Interviewer: The target is the CRISPR-associated endoribonuclease Cas2 from Gammaproteobacteria incertae sedis, possibly one domain of it, and the starting design is a 94-residue minibinder.

Target: MKYYLVCFDIRDHRYRRRLARLLEGYGERVQYSVFELALRRDAQLHELLASIRALQQRHHETGNIRFYRLTLSCREASFTLDGSPVARFPGLVVA

Starting design: SKEFEKLLAEIEKQKKAAEKVLAEVKAAGGDKDKLKKAKKKLKKISGKMYFLDRAAYYIKDPAKKKEAEKALDKLRKVMDKADDEYKAQIKALQ

How does the binder sit?

Designer: The structures and outcomes are all computed, so treat them as plausible estimates, with no measurement behind them. The binder's second helix sets Tyr50, Asp53, Arg54, Tyr57 and Tyr58 around target Tyr32, while Ser46 and Met49 meet target His13. Asp53 also pairs with target Arg16. From the third helix, Asp80 and Asp84 form salt bridges to target Arg14, and Asp80 reaches target Arg17 too.

Interviewer: What happens with Leu52Pro and Asp83Glu?

Designer: That mutant scores far above the start and becomes the incumbent. Asp83, in the third helix, only grazes target His13 and Arg14. The longer glutamate hydrogen-bonds to the histidine and forms a salt bridge with the arginine, though it approaches the target's acidic Asp12, and binder Ser46 loses its bond to the His13 side chain. Position 52, in the second helix, has no lasting target contact either way. The extra reach looks useful, but this pair cannot show which mutation is responsible.

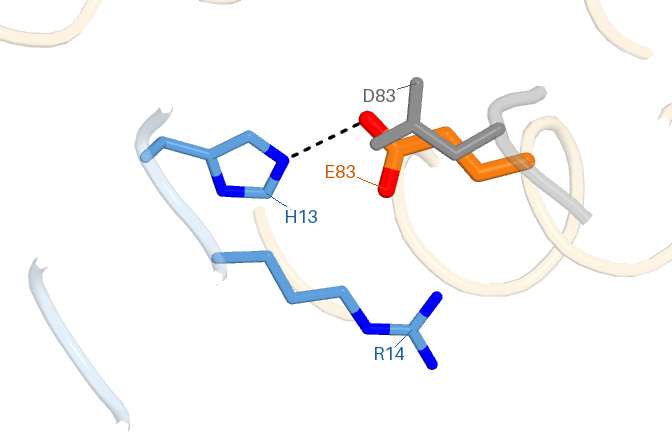
Asp83Glu beside target His13 and Arg14, with the old side chain gray, the new one orange and target residues blue. Dashes in these pictures mark polar contacts in a single prediction; some don't hold up in repeat predictions, and the text doesn't count them.

Interviewer: And Tyr50Asp with Tyr57Thr?

Designer: It scores far below the incumbent. Binder Tyr50 rests against target Arg16 and Tyr32, and Tyr57 against target Arg29, Gln31 and Tyr32. With both rings replaced by short polar side chains, the binder cannot be placed reliably, presumably because so much packing surface is gone.

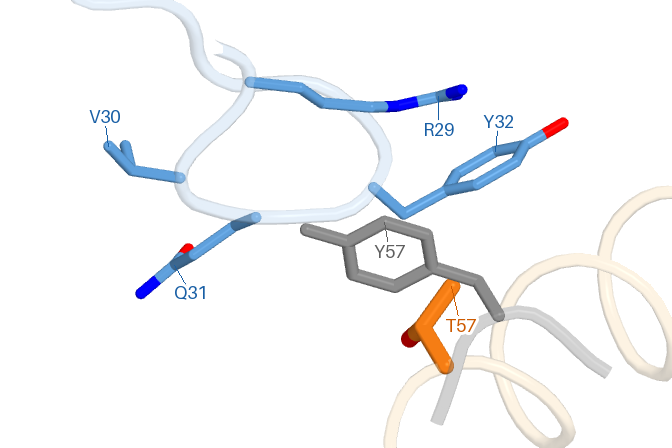
Tyr57Thr with target Arg29, Gln31 and Tyr32.

Interviewer: How about Tyr50Lys and Asp53Lys?

Designer: Far below the incumbent again. The mutations remove a ring and the aspartate that pairs with target Arg16, and no dependable binding arrangement emerges. I would infer that added positive charge suits this arginine-rich surface poorly.

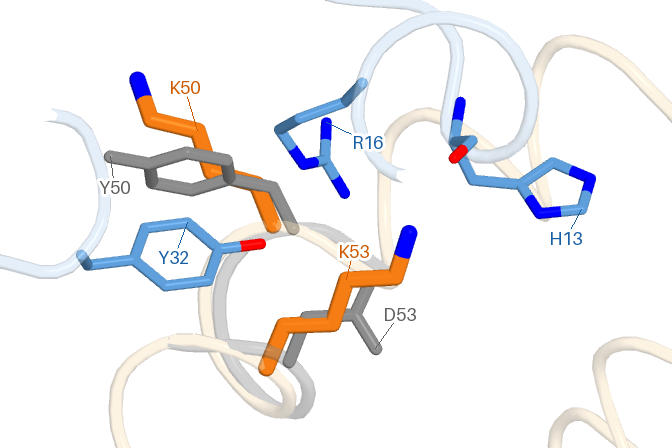
Tyr50Lys and Asp53Lys laid onto the incumbent's pose, near target His13, Arg16 and Tyr32.

Interviewer: What do Asp84Ala and Lys87Glu do in the third helix?

Designer: Together they score below the incumbent. Replacing Lys87 removes a positive charge near target Arg14, but the glutamate finds no stable partner, and alanine gives up Asp84's salt bridge to that arginine. Binder Asp80 also loses its packing against Arg14 and its bridge to target Arg17, while Glu83 loses its bond to target His13. Those losses seem to outweigh any relief from repulsion.

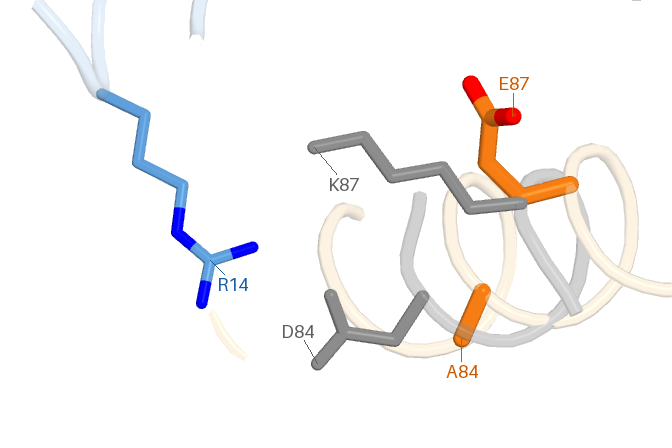
Asp84Ala and Lys87Glu with target Arg14.

Interviewer: Take Arg54Glu with Tyr57Glu.

Designer: This pair scores far below the incumbent. Both original side chains lie against target Tyr32, and the mutant's placement is too uncertain to read new contacts. Acids might seem a natural match for a basic target, but here charge apparently cannot replace packing.

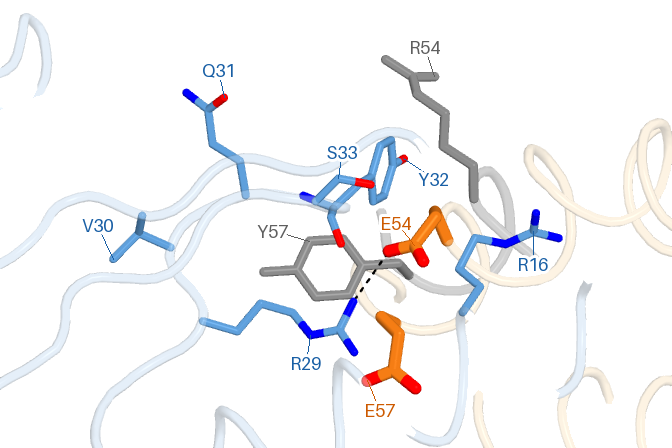
Arg54Glu and Tyr57Glu with target Arg16, Arg29, Gln31 and Tyr32.

Interviewer: What about Arg54Leu and Glu83Asp?

Designer: The mutant scores about level with the incumbent, which stays. Leucine leans on target Tyr32 as arginine does, suggesting that nonpolar contact can serve at 54. Asp83 keeps the salt bridge to target Arg14, losing both the hydrogen bond to His13 and the closeness to Asp12. That casts some doubt on glutamate's length as the source of the earlier gain.

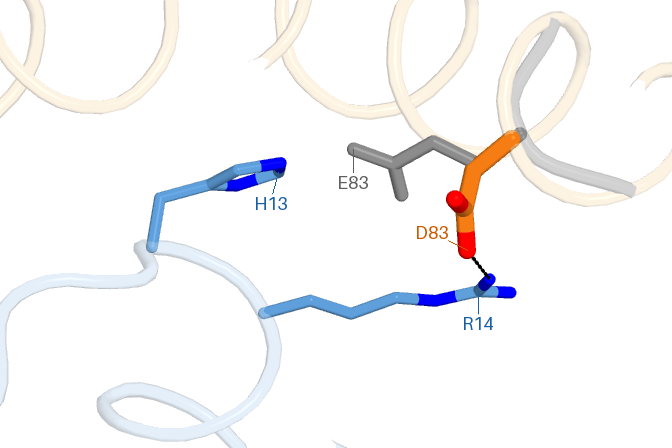
Glu83Asp beside target His13 and Arg14.

Interviewer: And Phe51Ile with Pro52Leu?

Designer: It scores far below the incumbent. Neither second-helix position holds a target contact, before or after. Binder Ser46 replaces Glu83 in bonding to the side chain of target His13, and Asp80 gains a backbone hydrogen bond with target Arg14, which hardly explains the drop. Proline can bend a helix and phenylalanine can support a core, so the binder's shape may matter, but their effects are not separated.

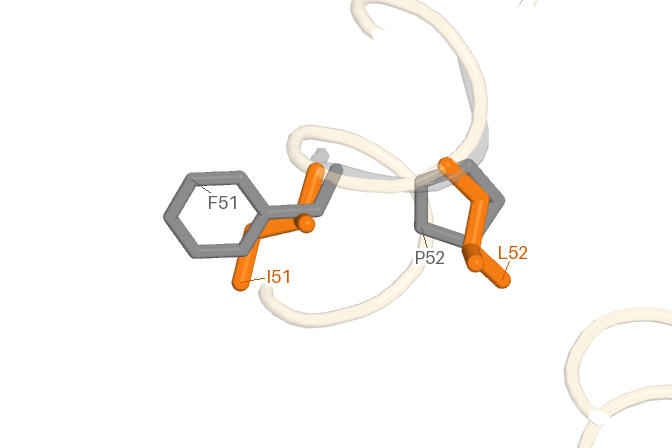
Phe51Ile and Pro52Leu, with no target residue near enough to draw.

Interviewer: How do Ser46Asn and Met49Leu fare?

Designer: They score below the incumbent. Asparagine keeps serine's hydrogen bond to the backbone of target His13, adds packing there and bonds to target Asp12. Leucine touches His13 as methionine does. The contacts don't account for the decline, a reminder that gaining interactions need not improve a design.

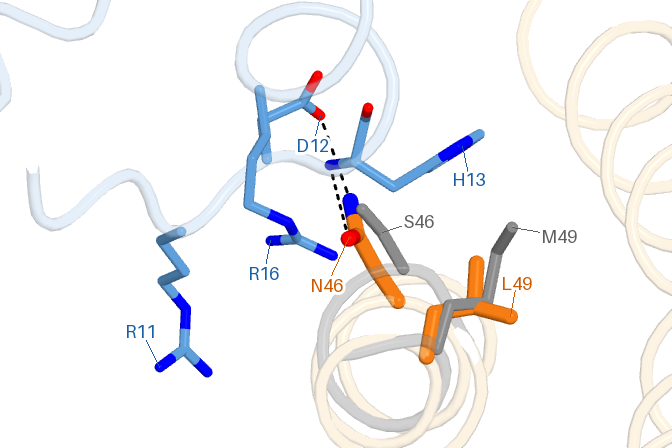
Ser46Asn and Met49Leu with target Arg11, Asp12, His13 and Arg16.

Interviewer: What comes of Asp53Ala and Arg54His?

Designer: A mutant that scores far below the incumbent. Both positions still touch target Tyr32, but alanine cannot make the salt bridge to target Arg16. That lost charge pairing is the likeliest cause, although the histidine may contribute.

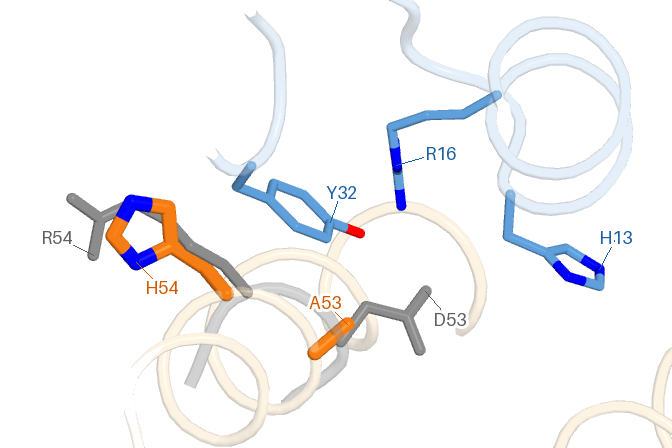
Asp53Ala and Arg54His with target His13, Arg16 and Tyr32.

Interviewer: And Tyr57Phe with Glu85Asp?

Designer: This one scores above the incumbent and takes its place, carrying Pro52 and Glu83 along. Phenylalanine keeps tyrosine's packing against target Arg29, Gln31 and Tyr32, so the hydroxyl appears dispensable. Position 85, in the third helix, has no persistent target contact with either acid. The contacts leave the gain unexplained, and either mutation could supply it.

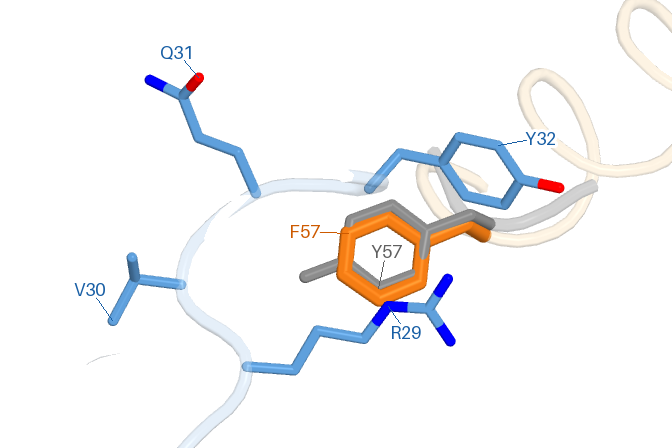
Tyr57Phe with target Arg29, Gln31 and Tyr32.

Interviewer: From there, what about Tyr50Gln and Phe57Ile?

Designer: They score far below the new incumbent. Both still touch target Tyr32, but glutamine loses target Arg16 and isoleucine loses target Gln31. Binder Asp53's bridge to Arg16 and Tyr58's packing against Tyr32 also go, despite new backbone hydrogen bonds elsewhere. The rings may help keep their neighbours in position.

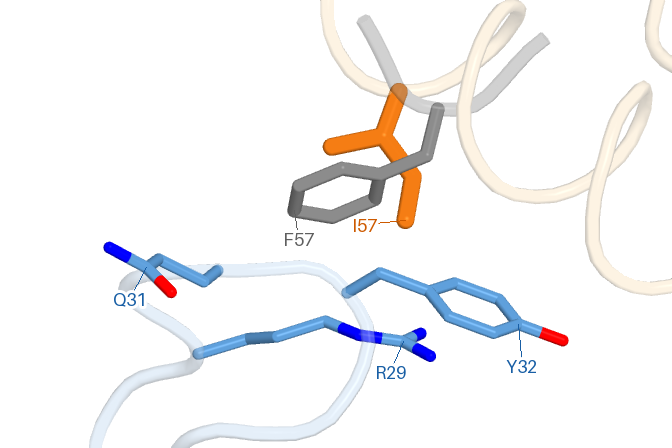
Phe57Ile with target Arg29, Gln31 and Tyr32.

Interviewer: How does Tyr50Lys do alongside Arg76Leu?

Designer: That combination scores far below the incumbent. Lysine keeps tyrosine's packing partners and adds a salt bridge to target Asp9, but the binder shifts. In the third helix, position 76 moves from target Arg17 to Arg14, Met79 leaves target His13, and Asp80 stops packing against Arg14. Binder Asp53 trades target Arg16 for Arg17, and binder Lys39 comes near the like-charged Arg14. The new bridges apparently do not repay the rearrangement.

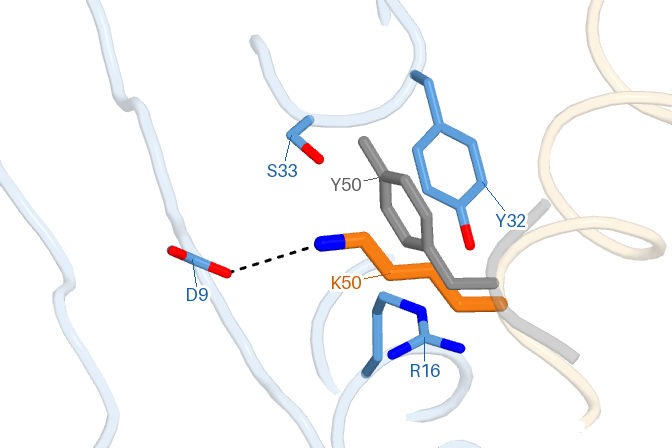
Tyr50Lys with target Asp9, Arg16 and Tyr32.

Interviewer: Consider Tyr58Met and Asp84Lys.

Designer: The mutant lands far below the incumbent. Tyr58 both lies against target Tyr32 and hydrogen-bonds to its backbone, and methionine does neither. Lysine at 84 forfeits the bridge to target Arg14. As in the mutant containing Asp84Ala, binder Asp80 loses its Arg14 packing and its bridge to target Arg17, hinting that these aspartates work together.

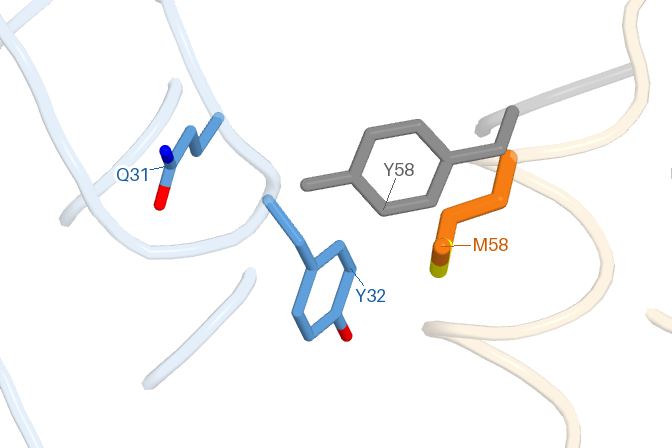
Tyr58Met with target Gln31 and Tyr32.

Interviewer: What about Tyr50His with Tyr58Ile?

Designer: It scores below the incumbent. Histidine's smaller ring keeps contact with target Tyr32 but loses target Arg16. Isoleucine retains neither Tyr58's packing nor its hydrogen bond. Both replacements probably lack the reach of tyrosine.

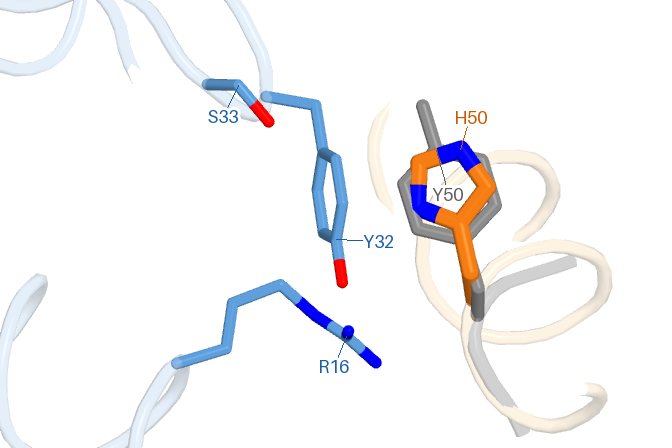
Tyr50His with target Arg16, Tyr32 and Ser33.

Interviewer: And Tyr50Arg with Asp80Ser?

Designer: That also scores below the incumbent. Arginine forms a salt bridge to target Asp9 but leaves target Tyr32, and its contact with target Arg16 brings like charges together. Serine hydrogen-bonds to target Arg14, where Asp80 has salt bridges to Arg14 and Arg17. A neutral side chain may be a poorer match for that concentrated charge.

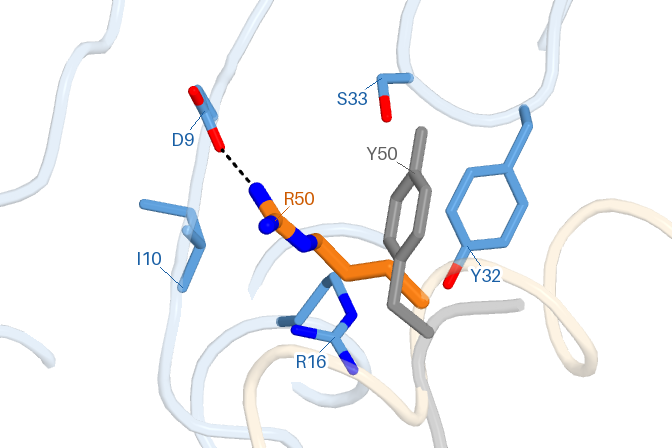
Tyr50Arg with target Asp9, Arg16 and Tyr32.

Interviewer: How do Arg54Lys and Phe57Met compare?

Designer: They score far below the incumbent. Both keep the same packing partners, and the only new feature is binder Lys43 near the like-charged target Arg11, so the contacts explain little. Perhaps flexible methionine fits against target Arg29, Gln31 and Tyr32 less well than a flat, rigid ring, though the lysine could also be responsible.

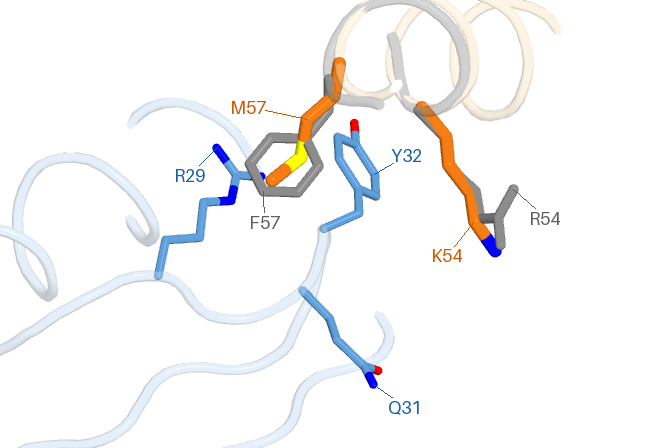
Arg54Lys and Phe57Met with target Arg29, Gln31 and Tyr32.

Interviewer: And Met49Leu with Phe57Leu?

Designer: This mutant scores far below the incumbent too. Position 49 still meets target His13, but leucine at 57 loses target Gln31. Binder Tyr58 stops packing against target Tyr32, although Asp53 gains a hydrogen bond to it. The same losses appear with isoleucine at 57, suggesting that hydrophobicity alone is insufficient there.

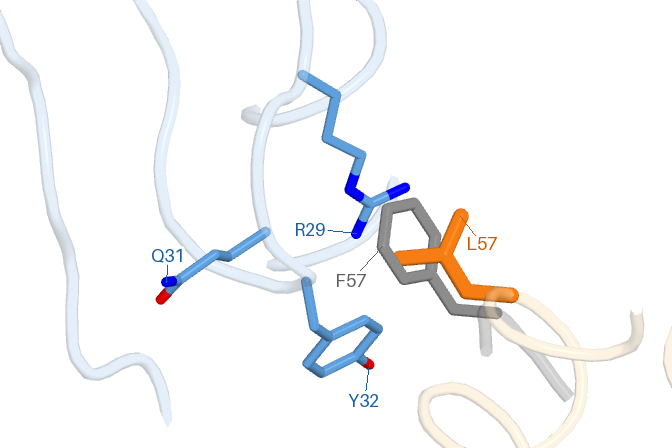
Phe57Leu with target Arg29, Gln31 and Tyr32.

Interviewer: Which design comes out best overall?

Designer: The one carrying Leu52Pro, Tyr57Phe, Asp83Glu and Glu85Asp. It scores far above the start, and its interface is predicted with confidence.

Final design: SKEFEKLLAEIEKQKKAAEKVLAEVKAAGGDKDKLKKAKKKLKKISGKMYFPDRAAFYIKDPAKKKEAEKALDKLRKVMDKAEDDYKAQIKALQ

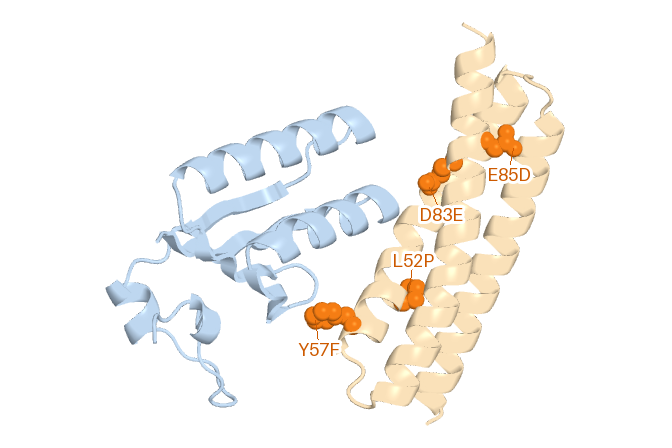
The whole final complex, target pale blue and binder pale orange, with side chains that differ from the start as orange spheres.

Interviewer: So what does this target want from a binder?

Designer: The predictions favor aromatic packing around target Tyr32, with acids placed to meet the nearby arginines. On the binder's second helix, that means tyrosine at 50 to span target Arg16 and Tyr32, a ring at 57, with phenylalanine in the best design, and tyrosine at 58 to reach the target backbone. Asp53 pairs with target Arg16, while Asp80, Asp84 and an acid at 83 gather around target Arg14, with Asp80 also serving Arg17. Binder Ser46, Met49 and Met79 meet target His13, and position 54 appears to accept arginine or leucine.

The mutations come in pairs, so individual preferences remain inferences. With that caution, the predictions argue against replacing the interface rings with aliphatic or charged side chains, removing the paired acids, or adding positive charge opposite the arginines. They also favor keeping Phe51 and Pro52 together, even though neither holds a contact with the target.